# Shaping a nanobody against a BrnT family toxin

The target is a BrnT family toxin from the Telluria group, possibly a single domain of it.

Target sequence: MTIYTWDEAKRKTNLRKHGLDFADAPEVLEDSRSYSTEDTRYHYSERRFLTVGFSQGKEVAVIYAEQQNGIRIISFRKASRIERRVLLGA

Starting nanobody: EVQLVESGGGLVQPGRSLTLSCAASGFTFLIYAMGWYRQAPGKQRELVAAIQNARTYYADSVKGRFTISRDNAKNSIYLQMNSLRPEDTALYYCARGTSLFLPDEYTYWGQGTQVTVSS

Predicted starting complex, target first:
């Protein structure tokens, strides 16, 4: 069973900024329609991953990190135009 | 530590079936792509099948005969191999990668399980 964690202050900020609650992110990551990739665009101090999928019928992106057989949610936002195209097969 | 343990190999006659299993531990299974590679004597390893979420990849040589599946609750993947042919004879490896179909991204392998198809 995957354990999900997050910073509560970041959860509140993310909800205000994007209207998306980290508590809904696990459903995106576990949805079979989602696609995932490692984020290597920056030299992060930890490995970061991006999953693009659906939340409440909308295309969304979750940024997260791996922790000891668990997942730490970092950001939860609407999918970009390019991300939506890959998700939907275009 | 990342561990991948394959099982289910054996000696079978052409046309028969086998199921390979791979038990994974030491990492958050949900995040990664998983795949099956095989290596015949004198040949390079080749990616046979891979799975990431519900997305799958199959090499042309096995399409329609092999099926990869994944059970996240058991941290396991499986390879159902039907209609086996002598050319499927190889050492089969479970592998972990970060992308479904980029062979260079599969950087962890198990010890392998031997499949021998012979009359």
């Amino acid at each position: 069973m995957t354990i999900y964690t997050w910073d509560e202050a970041k959860r509140k900020t993310n909800l205000r900024k994007h209207g998306l609650d980290f508590a809904d992110a696990p459903e995106v990551l576990e949805d079979s329609r989602s696609y995932s990739t490692e984020d290597t665009r920056y030299h992060y101090s930890e490995r970061r991953f991006l999953t693009v999928g659906f939340s409440q019928g909308k295309e969304v992106a979750v940024i997260y990190a791996e922790q000891q057989n668990g997942i730490r949610i970092i950001s939860f936002r609407k999918a970009s135009r390019i991300e939506r195209r890959v998700l939907l097969g275009a | 530590e990342v561990q991948l343990v394959e099982s289910g190999g054996g000696l079978v006659q052409p046309g028969r079936s086998l199921t390979l299993s791979c038990a994974a531990s030491g990492f958050t299974f949900l995040i990664y792509a998983m795949g099956w590679y095989r290596q015949a004597p004198g040949k390079q390893r080749e990616l046979v099948a891979a799975i990431q979420n519900a997305r799958t990849y199959y090499a042309d040589s096995v399409k329609g005969r092999f099926t990869i599946s994944r059970d996240n609750a058991k941290n396991s993947i499986y390879l159902q191999m039907n209609s086996l042919r002598p050319e499927d004879t190889a050492l089969y490896y479970c592998a972990r990668g970060t992308s479904l179909f980029l062979p260079d991204e599969y950087t962890y392998w198990g010890q392998g399980t031997q499949v021998t198809v012979s009359s």

The target site spans helix residues L29 and E30, a loop around S32, and strands bearing Y35, F49, Y64, E66 and I71. Numbering is sequential along each chain.

Structures and effects on binding were all computed, not measured. Each trial mutates the template, meaning the best nanobody so far, and only an improved design replaces it.

## 1. What does L30->F/S99->D do?

Computed binding goes down. In the template, CDR1 residue L30 rests against target E30, while S99 in CDR3 has no steady partner. The variant cannot be placed reliably on the target, so contacts do not show whether the ring or the charge is responsible.

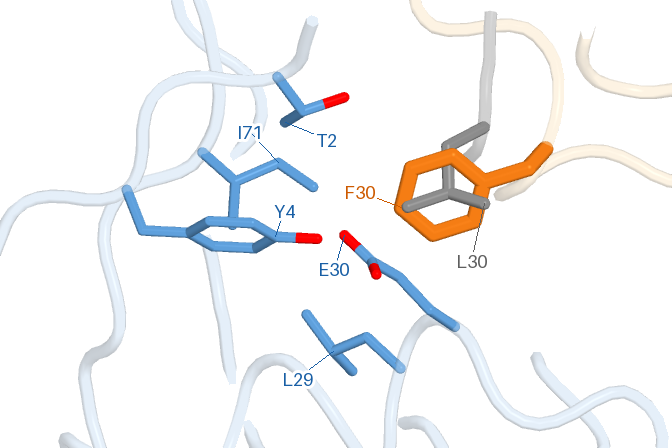
L30->F near target L29, E30 and I71, with the old side chain gray, the new one orange and target residues blue. Each close-up shows one of several predicted models, with close polar atoms joined by dashes; a bond that most other predictions lack is treated as absent in the text.

## 2. How does T28->Y/I31->V fare?

It is a poorer predicted binder. The template's T28 hydrogen-bonds to target E66 and the backbone of N69 and G70, while its I31 lies against target F49, Y64, E66 and I71. No dependable complex emerges; tyrosine may be too bulky, and valine may cover less hydrophobic surface.

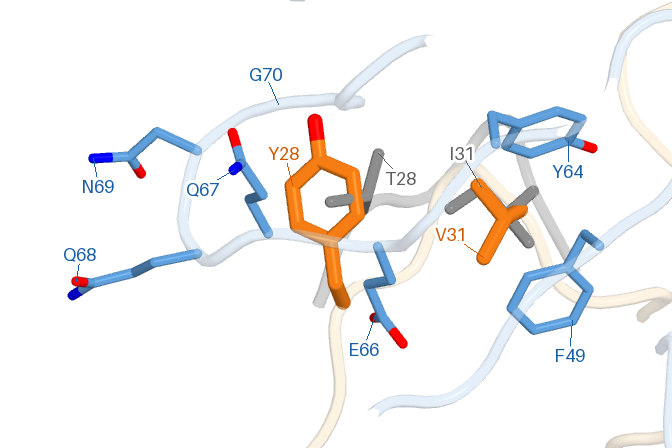
T28->Y/I31->V beside target F49, Y64, E66 and N69.

## 3. What follows from T28->I/D104->E?

Predicted affinity rises, and both mutations enter the template. I28 gives up threonine's side-chain hydrogen bonds but keeps its backbone bond to target E66 and its packing against E66, N69, G70 and I71. A branched shape may therefore matter more than a hydroxyl. Neither acid at binder position 104 makes steady contact, though its contribution is not isolated. Elsewhere, binder R55 gains a bond to the target's L87 backbone.

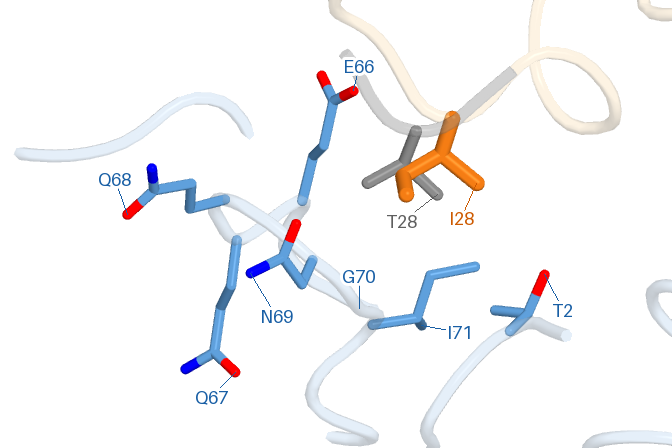
T28->I beside target E66, N69, G70 and I71.

## 4. What happens with Y32->W/Q52->R/F101->R?

Predicted affinity falls sharply, leaving no reliable placement. Binder Y32 had touched target F49 and hydrogen-bonded to E66, and binder Q52 had bonded to the target's S36 backbone. Larger replacements may spoil those bonds. The template's F101 has no steady contact to lose.

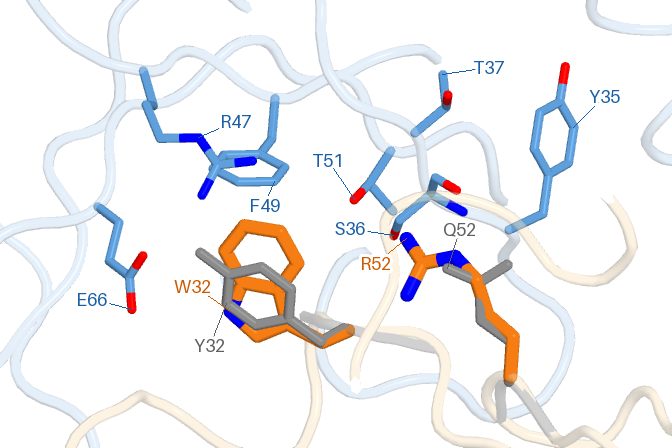
Y32->W/Q52->R overlaid on the template's pose, near target S36, F49 and E66.

## 5. Where does I31->Y/R55->Y lead?

The variant is expected to be a much weaker binder, and its position is uncertain. Binder I31 had nestled against target F49 and Y64, where tyrosine may not fit. Binder R55 had lain on target Y35 and bonded to the R33 and L87 backbones. Either mutation could be responsible.

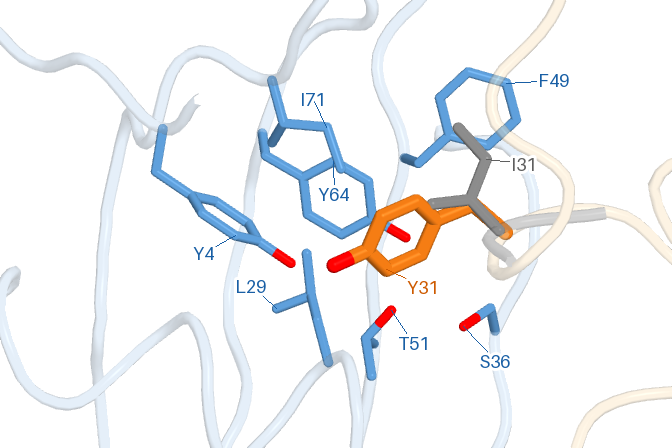
I31->Y overlaid on the template's pose, near target F49, Y64 and I71.

## 6. How does L30->Y/N53->I/S99->F compare?

Computed binding drops steeply, with no trustworthy complex. Binder N53 had hydrogen-bonded to the target's S34 backbone, which an isoleucine side chain cannot do. Added bulk may also matter: the template's L30 touches target L29, and its S99 grazes target S36 and T37.

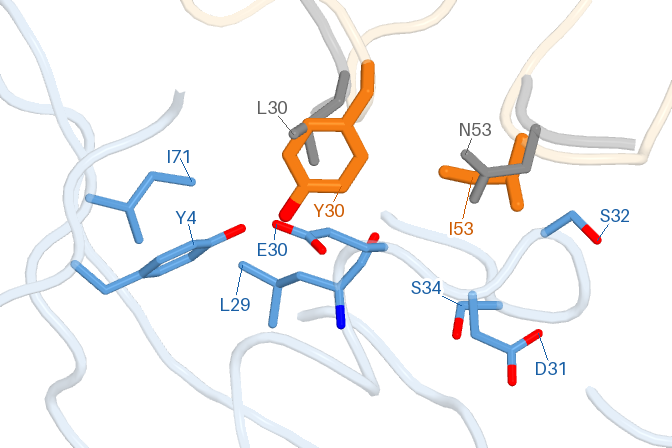
L30->Y/N53->I overlaid on the template's pose, near target L29, S32 and S34.

## 7. What comes of L30->F/R55->Y/F101->Y?

The trio is predicted to boost binding and is carried forward. Where leucine met only target L29, F30 also reaches T2, E30 and I71. Binder Y55 loses arginine's bond to target L87, keeps the R33 backbone bond and lies against R33 and Y35. Binder Y101 newly meets target Y35, and binder T98 gains hydrogen bonds to target E38.

Broader aromatic packing plausibly helps. F30 and Y55 each appeared in a losing combination, so accompanying mutations seem to matter.

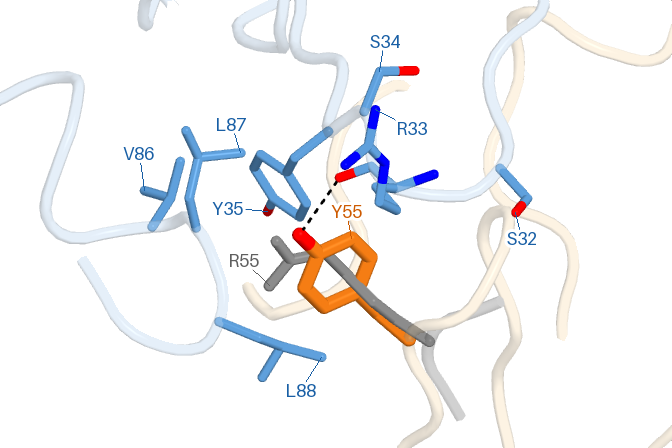
R55->Y beside target R33, Y35 and L87.

## 8. What does F30->Y/S99->R change?

This is a far poorer predicted binder, with no settled placement. Tyrosine adds a hydroxyl where F30 meets the target's nonpolar L29 and I71, which may be unfavorable. Arginine puts bulk and charge where S99 only skims target Y35, S36 and T37.

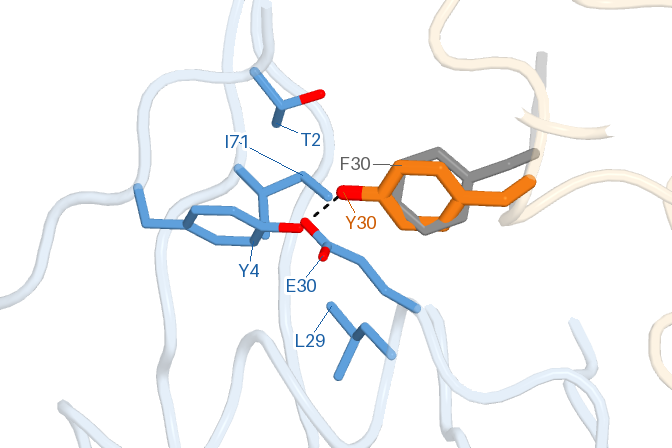
F30->Y near target T2, L29, E30 and I71.

## 9. How does F27->Y/I28->Y turn out?

Computed binding goes down greatly, and the complex is uncertain. Binder F27 only brushes target E66, whereas binder I28 sits closely against target E66, G70 and I71. As in trial 2, a ring at position 28 may crowd that surface.

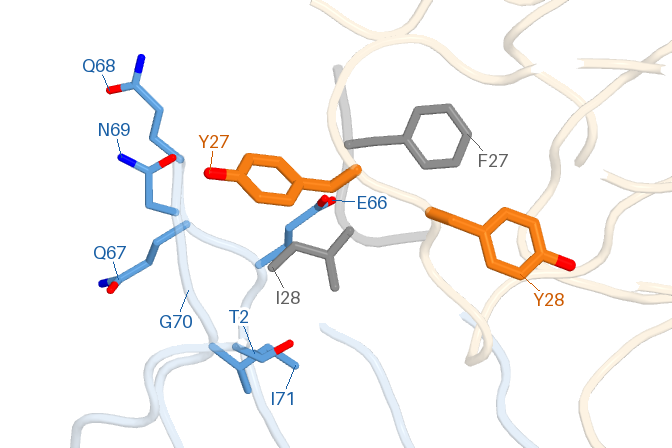
F27->Y/I28->Y overlaid on the template's pose, near target E66, G70 and I71.

## 10. What about I28->R/N53->L?

The pair is predicted to diminish binding severely, and no credible arrangement emerges. Long, charged arginine replaces compact I28 beside target I71. Leucine cannot supply the hydrogen bonds that binder N53 makes to target S34. Both losses could contribute.

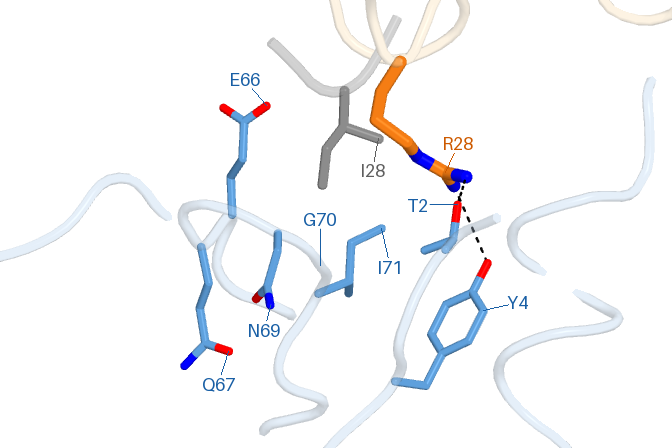
I28->R near target E66, G70 and I71.

## 11. What is the effect of R96->H/L100->I?

Predicted affinity falls. Histidine removes the like-charge approach between binder R96 and target R47, and I100 touches target Y35 as leucine did. Binder T98 loses its bonds to target E38, while new ones form to target R47 and L88. These mixed changes do not clearly explain the result.

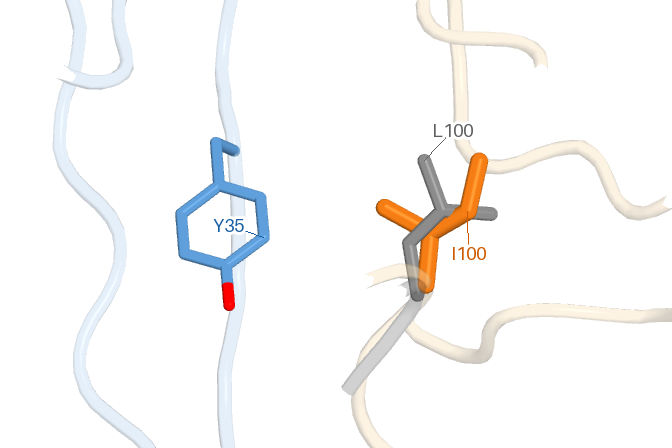
L100->I beside target Y35.

## 12. How does F30->S/T98->Y perform?

A much weaker binder is expected, with no reliable fit. Serine is too small to reproduce the broad packing of F30. Binder T98 had bonded to target T37 and E38 and rested against F49, in a space that may not accommodate tyrosine.

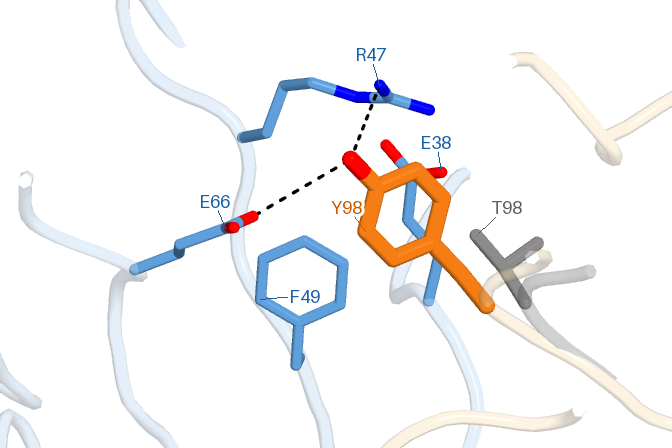
T98->Y near target E38, R47 and F49.

## 13. What results from F30->P/L100->D?

Computed binding plunges, and the placement is unresolved. Proline removes the aromatic contact with target L29 and I71 and may distort CDR1. Aspartate puts a charge where the binder's nonpolar L100 had leaned on target Y35.

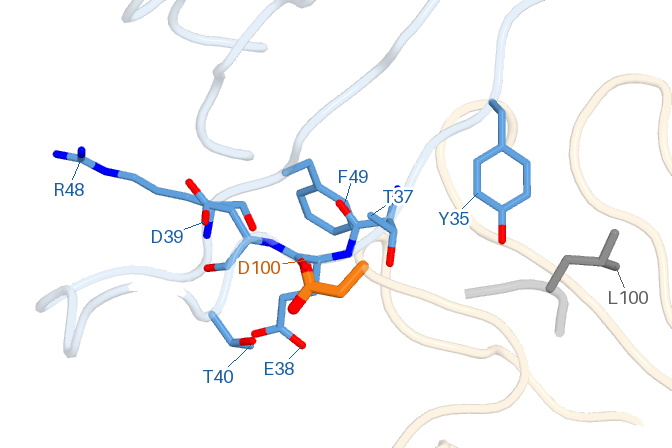
L100->D overlaid on the template's pose, near target Y35, T37 and E38.

## 14. Where does I28->T/L100->M/Y101->F lead?

Predicted affinity falls a long way. Binder T28 regains a hydrogen bond to target E66 but lacks isoleucine's packing against G70 and I71. Binder M100 and F101 only graze target Y35, which their predecessors contacted firmly. Lost packing apparently outweighs the added bond.

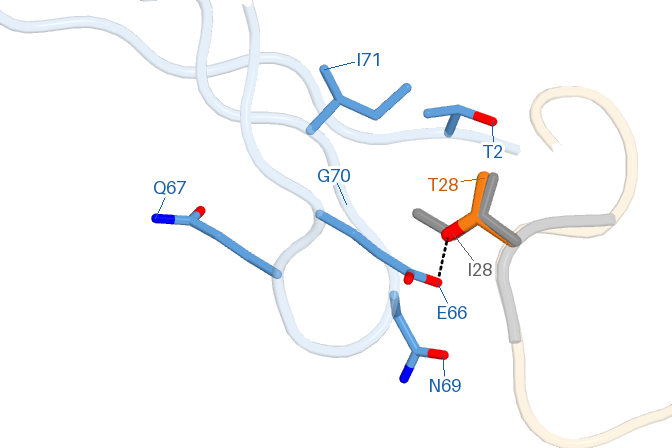
I28->T beside target E66, G70 and I71.

## 15. What does Q52->S/Y55->R do?

It gives a much poorer predicted binder that cannot be placed with confidence. Serine may be too short for glutamine's bond to the target's S36 backbone. Arginine removes the ring lying against target R33 and Y35, although earlier templates tolerated it.

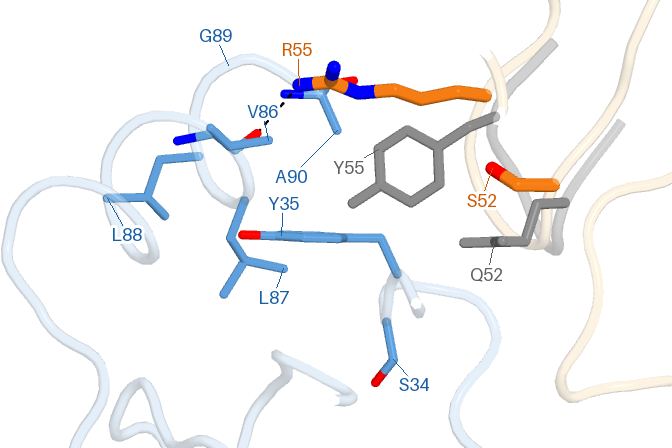
Q52->S/Y55->R near target S34, Y35 and L87.

## 16. How does A54->K/S99->R fare?

Computed binding goes down sharply. K54 reaches target R33 and L87, but alanine's backbone-to-backbone bond with target S32 disappears, as does neighboring packing against S32 and S36. Like serine before it, binder R99 makes only glancing contact. Disturbed CDR2 pairing is a plausible cause.

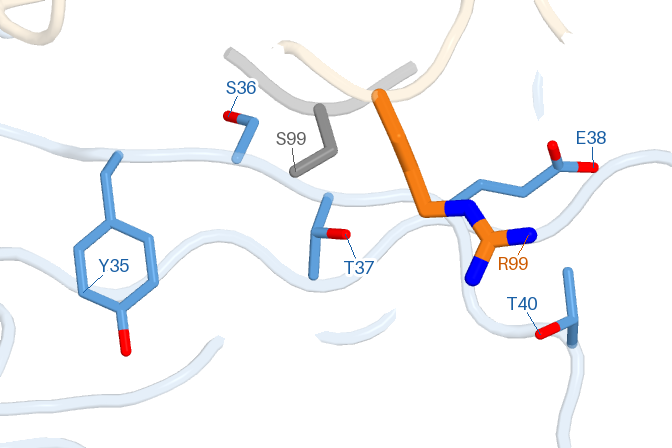
S99->R near target T37, E38 and T40.

## 17. What happens with S99->D/L100->V?

The variant is expected to be a stronger binder and becomes the template. Where serine hardly made contact, D99 packs against and hydrogen-bonds to target Y35 and T37, whose hydroxyls suit a carboxylate. V100 preserves the contact with target Y35. Binder Y55 gains a bond to the target's L88 backbone, while binder T98 loses its bonds to target E38. D99 also appeared in the losing trial 1, so any benefit may depend on its neighbors.

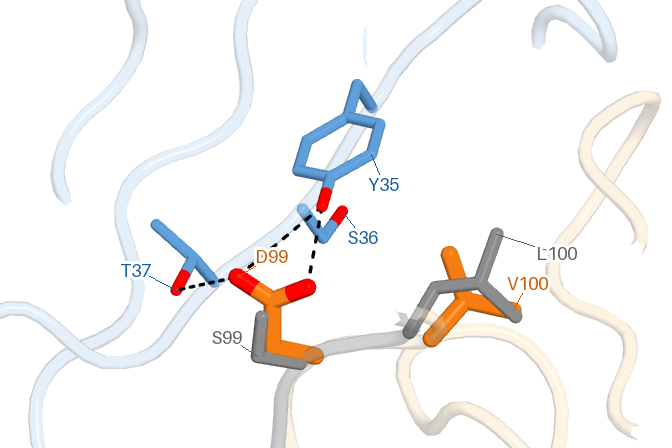
S99->D/L100->V beside target Y35, S36 and T37.

## What this target wants

The best design comes from trial 17 and is a far better predicted binder than the start, with a confidently modelled interface. It carries T28->I/L30->F/R55->Y/S99->D/L100->V/F101->Y/D104->E.

Final sequence: EVQLVESGGGLVQPGRSLTLSCAASGFIFFIYAMGWYRQAPGKQRELVAAIQNAYTYYADSVKGRFTISRDNAKNSIYLQMNSLRPEDTALYYCARGTDVYLPEEYTYWGQGTQVTVSS

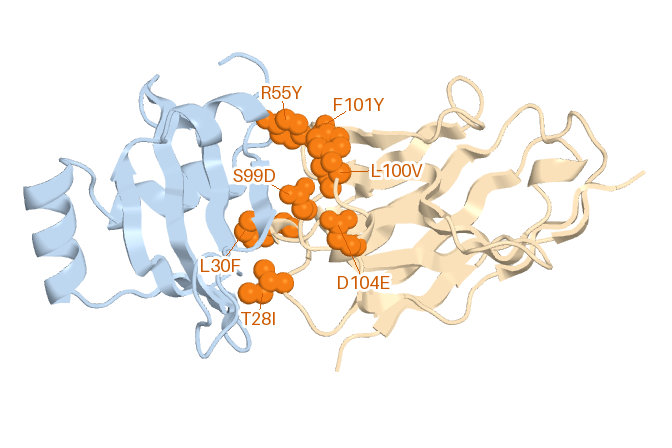
The final complex, with the target pale blue, the binder pale orange and side chains that differ from the start as orange spheres.

Mutations always came in groups, so preferences at single positions are inferences. In CDR1, the predictions favor branched, nonpolar I28 and I31 with aromatic F30, together covering target L29, F49, Y64 and I71. Binder Y32 adds hydrogen bonds to target R47 and E66.

In CDR2, they favor polar Q52 and N53 and small A54 for bonding to the target backbone, with aromatic Y55 alongside. In CDR3, they favor compact T98 against target E38 and F49, and the binder's acidic D99, nonpolar V100 and aromatic Y101 around target Y35.

The predictions disfavor combinations that put tyrosine or arginine at binder position 28, tyrosine, serine or proline at 30, or bulky residues at 99. They also argue against giving up the CDR2 hydrogen bonds or loosening the packing around target Y35.